# Reading a nanobody interface on an ABM domain protein

The target is an ABM domain-containing protein from unclassified Acidobacteriota, possibly just one domain of it.

Target sequence: MIVVMNRITVTEGREQEFEETFKNRDRAVDEAPGFIEMKVLRPLEGRTYVVMTRWQTRAAFQEWTESQAFISAHRKQPQGLAEMRPTLEIYEVFTQ

Starting nanobody: QVQLVETGGGLVQPGGSLRLSCTASGFISSDVFMTWYRQAPGKQRELVAVIFNSKSSTNYTDSVRGRFTISRDNTKNMVYLQMNSLKPEDTAVYYCNVLFENSWGQGTQVTVSS

The predicted pose of the binder on its target:
């Protein structure tokens, strides 16, 4: 089981616009094989949000990123409201 | 702030090839999605190709699949787009960026005409 964390520092003053994007997003990832859940985390301090997804396997996540559904979700100009380049981290769940 | 500079565009005949280069002015984590987007005249910028890490995990929009290849050379801080079998519909300004980045370079013009 793996967790993927995409850390996005949102441009000052555009936090609400960023949050509305996720409230109204197409949920194509929810249909991806091996997808378990998605959580979008608002920071209590600062402007760095975390988009967390949980997957049964690393292969399932890779298949999602290689799918047409992934391309379609990002087809238009990126909705990136990031002040700096996002950081992606991949973890294995080692405890229960 | 690290800058991304696109080069390698030009005028080419239909069926021809070009290789675009994206040079980073500093360190970029291997744990990001690097992208090529393009913007044709009068149209919105659209995703063309994406690459994640050095394992060649790649993806493409349907209109370029099988003709374009995105690649990355971490030792040179470079991302490439090899474009083969070019069509007039591929005429656009091509941009390299990190996925979700909201600032864009000048891009590089690709023109495919007979």

Numbering is sequential along each chain, not by an antibody scheme. The binder's CDR2 and nearby framework lie against the target's helices, Phe33 in CDR1 reaches both the helices and a strand, and CDR3 meets target His74 and the loop from Gly80 to Pro86.

Every structure here, and every gain, loss or lack of change, is computed rather than measured. Each round mutates the running best, initially the starting design, and is compared with it.

## Helices, strand and loop

What happens on changing phenylalanine 33 to leucine, leucine 99 to aspartate and glutamate 101 to serine? Binder Phe33 rests on target Phe61, Thr65, Phe70 and Leu88, Leu99 lies against target His74, and Glu101 grazes the target's loop. Predicted affinity decreases sharply, and no reliable pose emerges. Reduced nonpolar contact is a plausible cause, but no single mutation can be blamed.

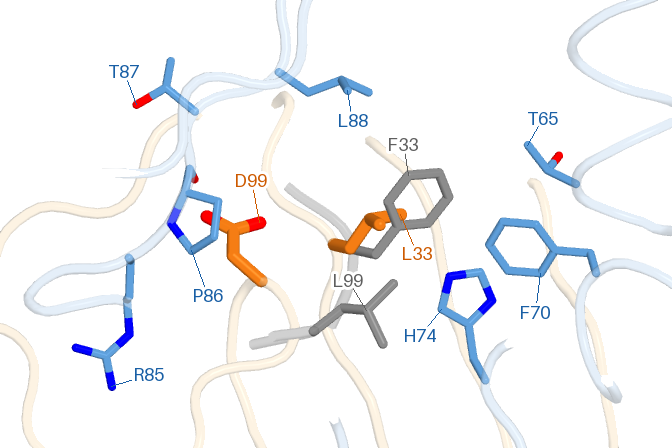
Leucine 99 to aspartate and phenylalanine 33 to leucine, overlaid on the earlier pose near target Phe70, His74 and Leu88, with old side chains gray, new ones orange and target residues blue. Dashes in these pictures mark polar contacts in a single prediction; some don't hold up in repeat predictions, and the text doesn't count them.

How about isoleucine 28 to tryptophan with asparagine 59 to alanine? Binder Ile28 has no lasting contact, while Asn59 hydrogen-bonds to the target backbone at Thr65, Glu66 and Ser67. Predicted binding is weaker, and the binder's placement becomes uncertain. Alanine's side chain cannot make those bonds, though the tryptophan may also matter.

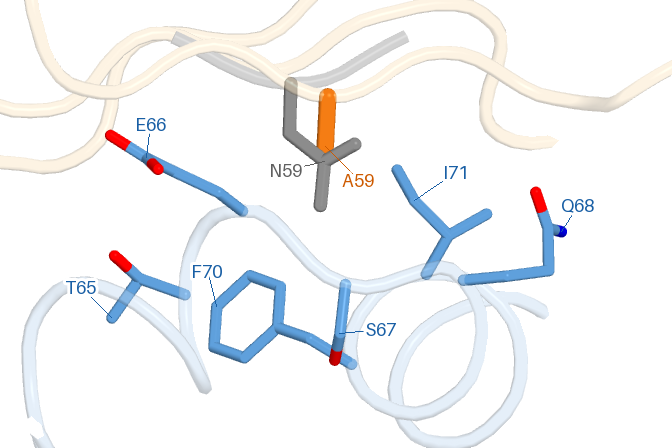
Asparagine 59 to alanine beside target Thr65, Glu66 and Ser67.

What follows from aspartate 31 to asparagine, phenylalanine 52 to leucine and asparagine 102 to aspartate? Binder Asp31 brushes target Leu88, Phe52 packs against target Leu88 and Ile90, and Asn102 bonds to target Thr11 and Ala82. The set is predicted to be harmless but no improvement, and is not kept. Leu52 only skims target Phe61, and Asp102 retains the Ala82 bond without the Thr11 one, suggesting that the lost contacts are dispensable or offset.

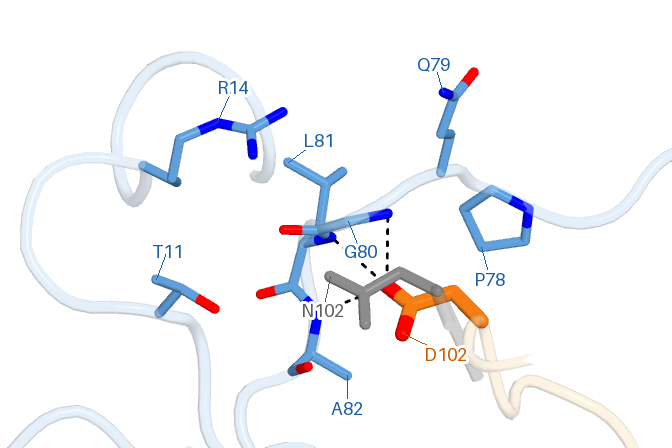
Asparagine 102 to aspartate near target Thr11, Gly80 and Ala82.

How do leucine 99 to tyrosine and phenylalanine 100 to tryptophan fare? Both binder residues touch target His74, and Phe100 also meets target Pro86. The pair is predicted to be harmful. Tyr99 adds target Gln77, and Trp100 reaches a nonpolar pocket of target Ile8, Phe18, Phe22 and Leu81, but framework bonds to target His74 and Gln68 vanish. Two enlarged neighbours may shift the binder's seating.

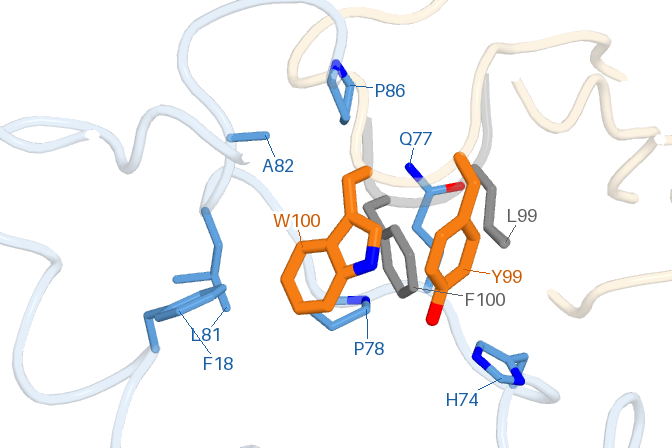
Phenylalanine 100 to tryptophan and leucine 99 to tyrosine among target Phe18, His74, Gln77 and Leu81.

What does phenylalanine 52 to serine do alone? The binder's ring covers target Leu88 and Ile90. Predicted affinity decreases, with no dependable pose. Serine is probably too small and polar for this greasy patch.

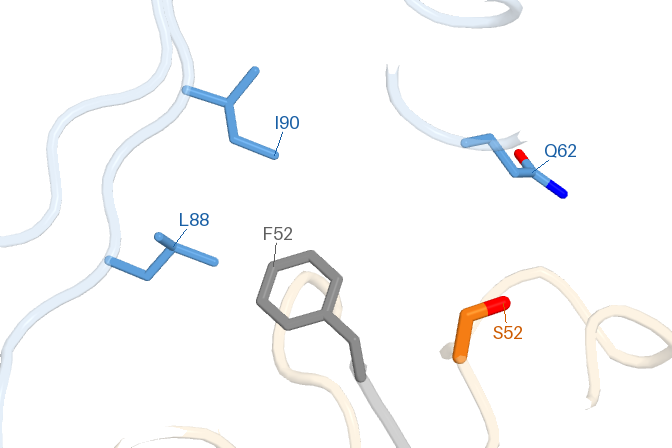
Phenylalanine 52 to serine near target Leu88 and Ile90.

## The strand edge and the CDR3 pocket

What comes of aspartate 31 to asparagine, threonine 58 to glycine and valine 98 to threonine? Binder Asp31 and Thr58 lightly touch target Leu88 and Glu66, respectively, and Val98 leans on target Arg85. Predicted affinity increases, making this the running best. Asn31 packs against target Leu88 and pairs backbones with it, while Gly58 and Thr98 keep similar contacts. The pairing may help, but Asn31 made no such bond in the earlier neutral round, so credit belongs to the set.

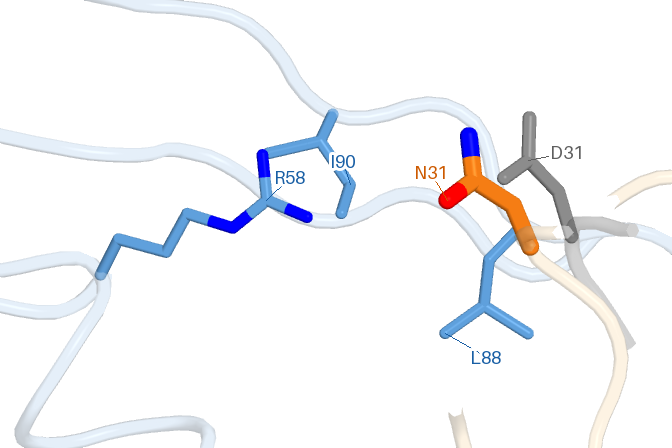
Aspartate 31 to asparagine beside target Leu88 and Ile90.

What about asparagine 31 to glycine with phenylalanine 100 to glycine? Binder Asn31 pairs with target Leu88, and Phe100 now contacts target Ile8, His74, Gln77 and Pro86 and bonds to the Ala82 backbone. Predicted binding is weaker. Both glycines make only glancing contact. Their backbone bonds disappear too, suggesting that side chains help hold these loops in position.

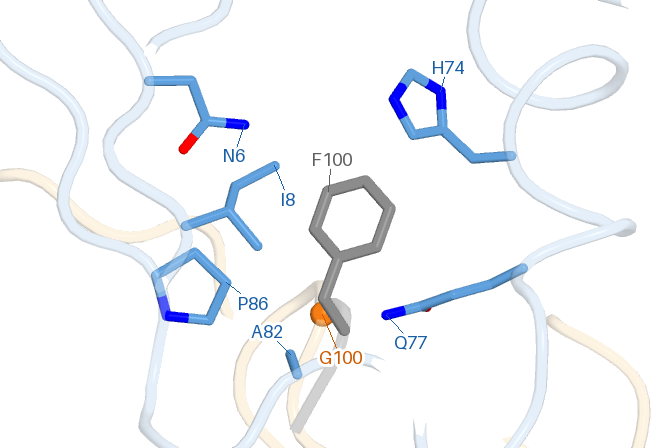
Phenylalanine 100 to glycine among target Ile8, His74, Gln77 and Pro86.

How does the design respond to phenylalanine 52 to leucine, phenylalanine 100 to tryptophan and asparagine 102 to arginine? Binder Phe52 covers target Phe61, Leu88 and Ile90, Phe100 sits between target Ile8 and His74, and Asn102 touches target Gly80. The trio is predicted to be helpful and carries forward. Leu52 retains target Leu88, Arg102 reaches the acidic target Glu83, and Trp100 enters the pocket, bonding to the target backbone at Leu81 and Ala82. Tryptophan's earlier setback may therefore reflect Tyr99 or the different background.

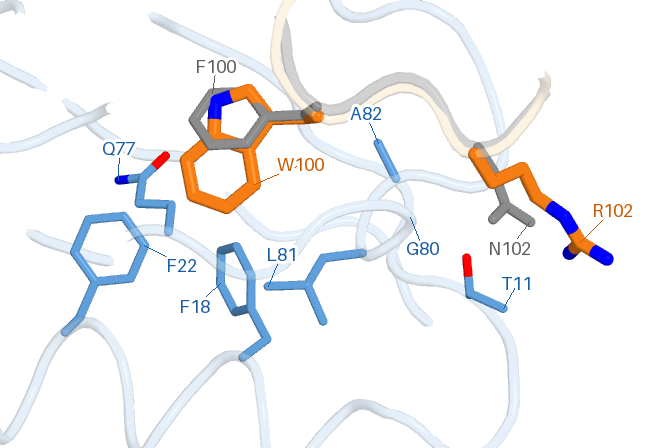
Phenylalanine 100 to tryptophan and asparagine 102 to arginine near target Phe18, Phe22, Leu81 and Ala82.

What is the effect of asparagine 59 to glutamate? The binder's amide bonds to the target backbone at Thr65 and Ser67 and lies against Glu66 and Ile71. Predicted affinity decreases steeply, leaving no trustworthy pose. Glutamate cannot donate hydrogen bonds and brings negative charge near target Glu66. Lost donation would also explain the alanine result.

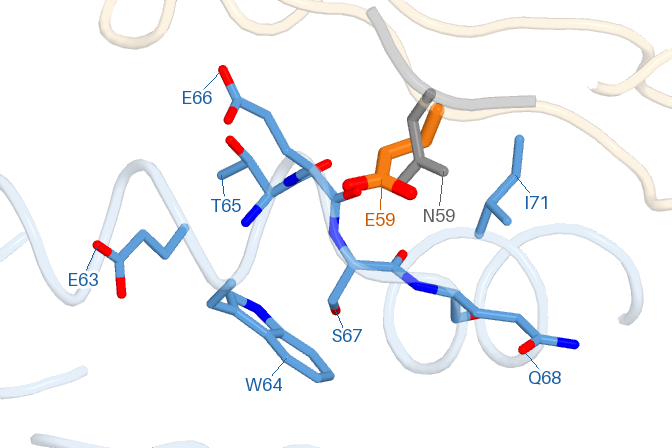
Asparagine 59 to glutamate, overlaid on the earlier pose beside target Thr65, Glu66 and Ser67.

## CDR3 along the target loop

Where do threonine 98 to isoleucine and arginine 102 to phenylalanine lead? Binder Thr98 rests on target Arg85, and Arg102 on target Gly80 and Glu83. Predicted binding is much weaker. Ile98 still meets Arg85, and Phe102 spreads over the target loop between Gln77 and Ala82 while leaving Glu83. These contacts do not readily explain so large a drop.

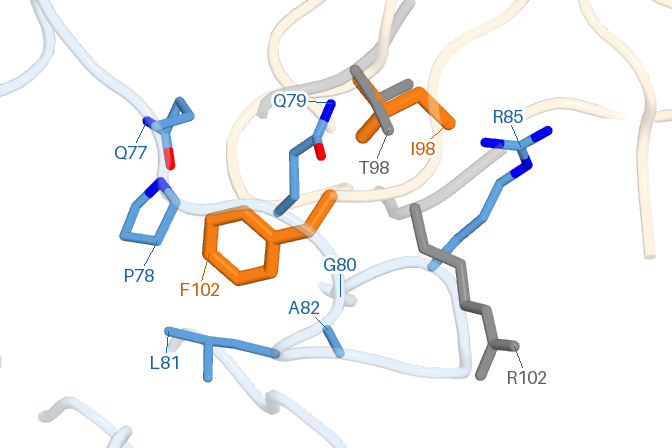
Arginine 102 to phenylalanine and threonine 98 to isoleucine near target Gln77, Gly80, Leu81 and Arg85.

And glutamate 101 to phenylalanine? Binder Glu101 now forms a salt bridge with target Arg85. Predicted binding is stronger, and this becomes the running best. Phe101 lies across target Glu83, Met84 and Arg85, while binder Asn97 and Thr98 gain hydrogen bonds to that arginine. Broad packing with neighbouring polar partners apparently outweighs the charge pair.

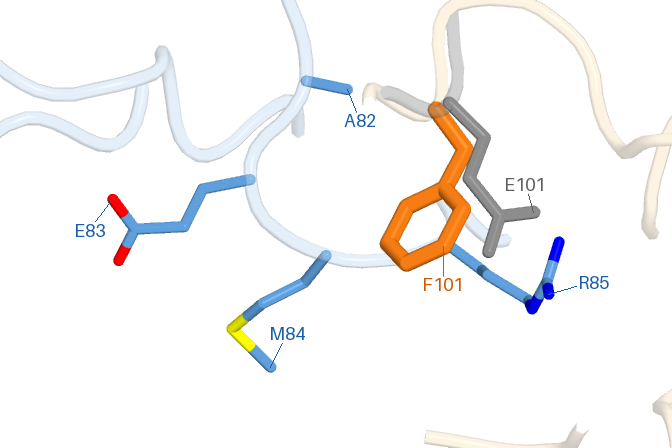
Glutamate 101 to phenylalanine beside target Glu83, Met84 and Arg85.

What does tryptophan 100 to glycine do? Binder Trp100 contacts target Ile8, His74 and Gln77 and pairs with the target backbone at Leu81 and Ala82. The mutation is predicted to be very harmful. Gly100 has just a backbone bond to Gln77, and binder Leu52 also loses its packing, so the large ring probably steadies the wider interface.

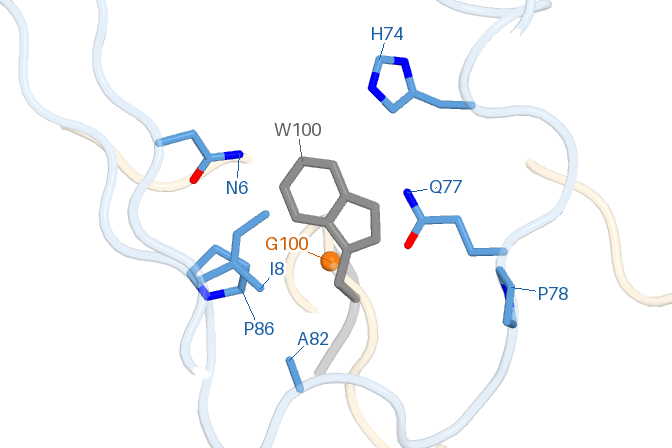
Tryptophan 100 to glycine among target Ile8, His74, Gln77 and Ala82.

## CDR1 and the surrounding contacts

How do asparagine 31 to leucine and valine 32 to isoleucine turn out? Binder Asn31 pairs with target Leu88, and Val32 touches target Thr87. Predicted affinity increases, and both mutations join the running best. Leu31 preserves the backbone bond and reaches target Ile90, while Ile32 spans target Arg85, Pro86 and Thr87. Extra aliphatic surface seems to suit this strand.

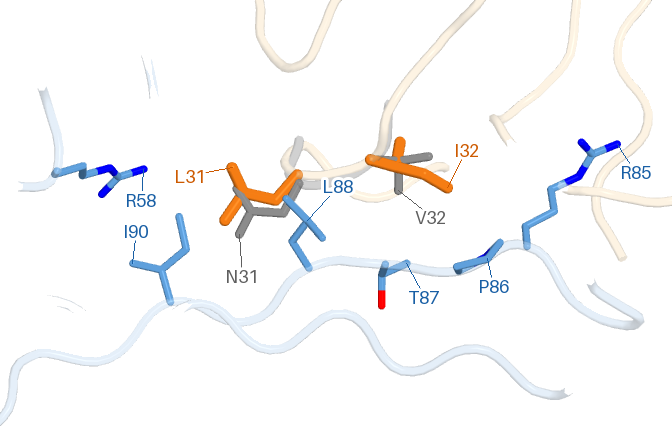
Asparagine 31 to leucine and valine 32 to isoleucine along target Arg85, Thr87, Leu88 and Ile90.

What results from isoleucine 32 to phenylalanine with asparagine 97 to aspartate? Binder Ile32 covers target Arg85 through Thr87, and Asn97 hydrogen-bonds to that arginine. Predicted affinity decreases greatly. Asp97 gains a salt bridge to Arg85, but Phe32 moves to target Leu88 and Ile90, and binder Leu31 loses its backbone pairing. The ring may push CDR1 out of register.

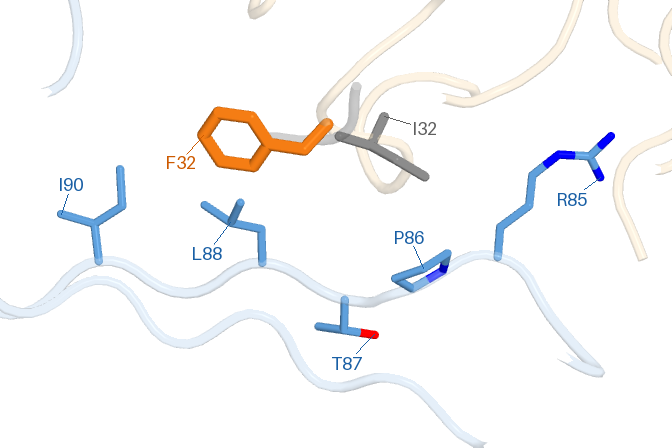
Isoleucine 32 to phenylalanine near target Pro86, Thr87, Leu88 and Ile90.

What about serine 29 to glutamate with leucine 52 to asparagine? Binder Ser29 touches target Thr87, and Leu52 sits on target Phe61 and Leu88. Predicted binding is far weaker. Glu29 finds no stable partner, Asn52 merely brushes the target helix, and binder Leu31 loses its strand pairing. As with serine, polarity at position 52 is a likely contributor.

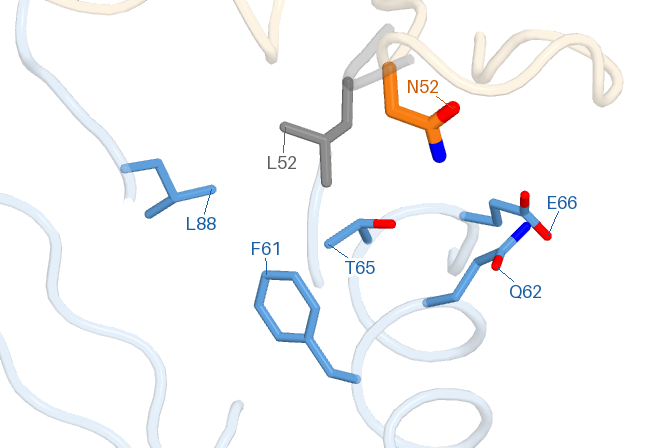
Leucine 52 to asparagine near target Phe61, Gln62, Thr65 and Leu88.

How do leucine 31 to glycine, leucine 52 to isoleucine and phenylalanine 101 to isoleucine compare? Binder Leu31 holds target Leu88 and Ile90, Leu52 meets target Phe61 and Leu88, and Phe101 covers target Glu83 through Arg85. Together they are predicted to be strongly harmful. Gly31 loses the strand pairing, Ile52 leaves Leu88, and Ile101 leaves Glu83. These losses may add up.

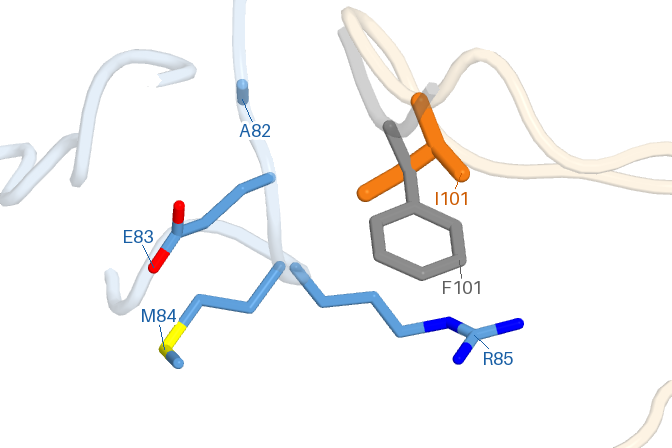
Phenylalanine 101 to isoleucine beside target Glu83, Met84 and Arg85.

What happens with asparagine 97 to tryptophan, threonine 98 to aspartate and phenylalanine 101 to lysine? All three binder residues contact target Arg85, the first two through hydrogen bonds. Predicted affinity decreases drastically, and no convincing pose remains. Added bulk and altered charges may dismantle the arrangement around that arginine.

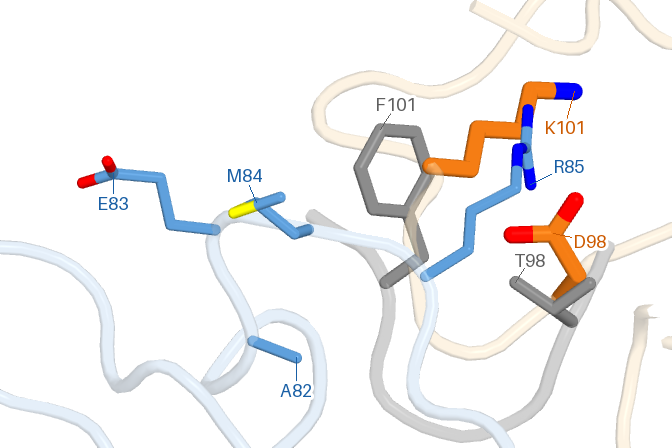
Phenylalanine 101 to lysine and threonine 98 to aspartate, overlaid on the earlier pose near target Glu83, Met84 and Arg85.

What follows from serine 29 to aspartate, asparagine 53 to alanine and serine 57 to threonine? Binder Ser29 meets target Thr87, Asn53 bonds to target Gln62, and Ser57 grazes target Glu66. Predicted binding is weaker. Thr57 gains packing and a backbone bond with Glu66, but Asp29 and Ala53 lose steady contact, which probably costs more.

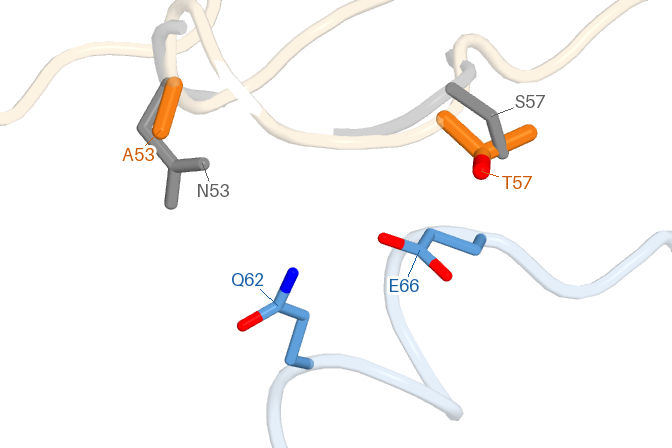
Serine 57 to threonine and asparagine 53 to alanine near target Gln62 and Glu66.

## What this target wants

The overall best comes from the round that introduced binder Leu31 and Ile32, and also carries Leu52, Gly58, Thr98, Trp100, Phe101 and Arg102. Its predicted binding is much stronger than the starting design's, with a confidently modelled interface.

Final nanobody: QVQLVETGGGLVQPGGSLRLSCTASGFISSLIFMTWYRQAPGKQRELVAVILNSKSSGNYTDSVRGRFTISRDNTKNMVYLQMNSLKPEDTAVYYCNTLWFRSWGQGTQVTVSS

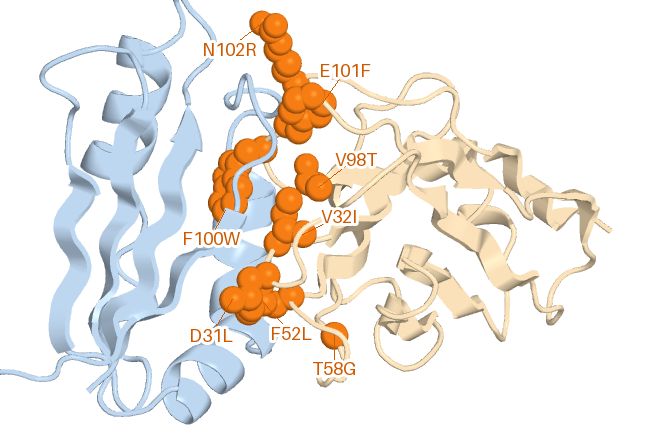
The whole final complex, with the target pale blue, the binder pale orange and side chains that differ from the start as orange spheres.

The single mutations give the clearest guidance. Predictions favor a large aromatic at binder position 100 near target His74, phenylalanine at 101 across target Glu83 through Arg85, asparagine at 59 against the target backbone, and leucine or phenylalanine at 52 by target Leu88.

Less directly, they favor aliphatic side chains at binder positions 31 and 32 that preserve strand pairing, neutral hydrogen-bonding residues at 97 and 98, and keeping Phe33 and Leu99.

They disfavor glycine at binder position 100, glutamate at 59 and small polar residues at 52. Glycine at 31, acids at 29 and phenylalanine at 32 or 102 are also suspect, though tested only in combinations. Extra contacts or a new salt bridge do not guarantee stronger predicted binding.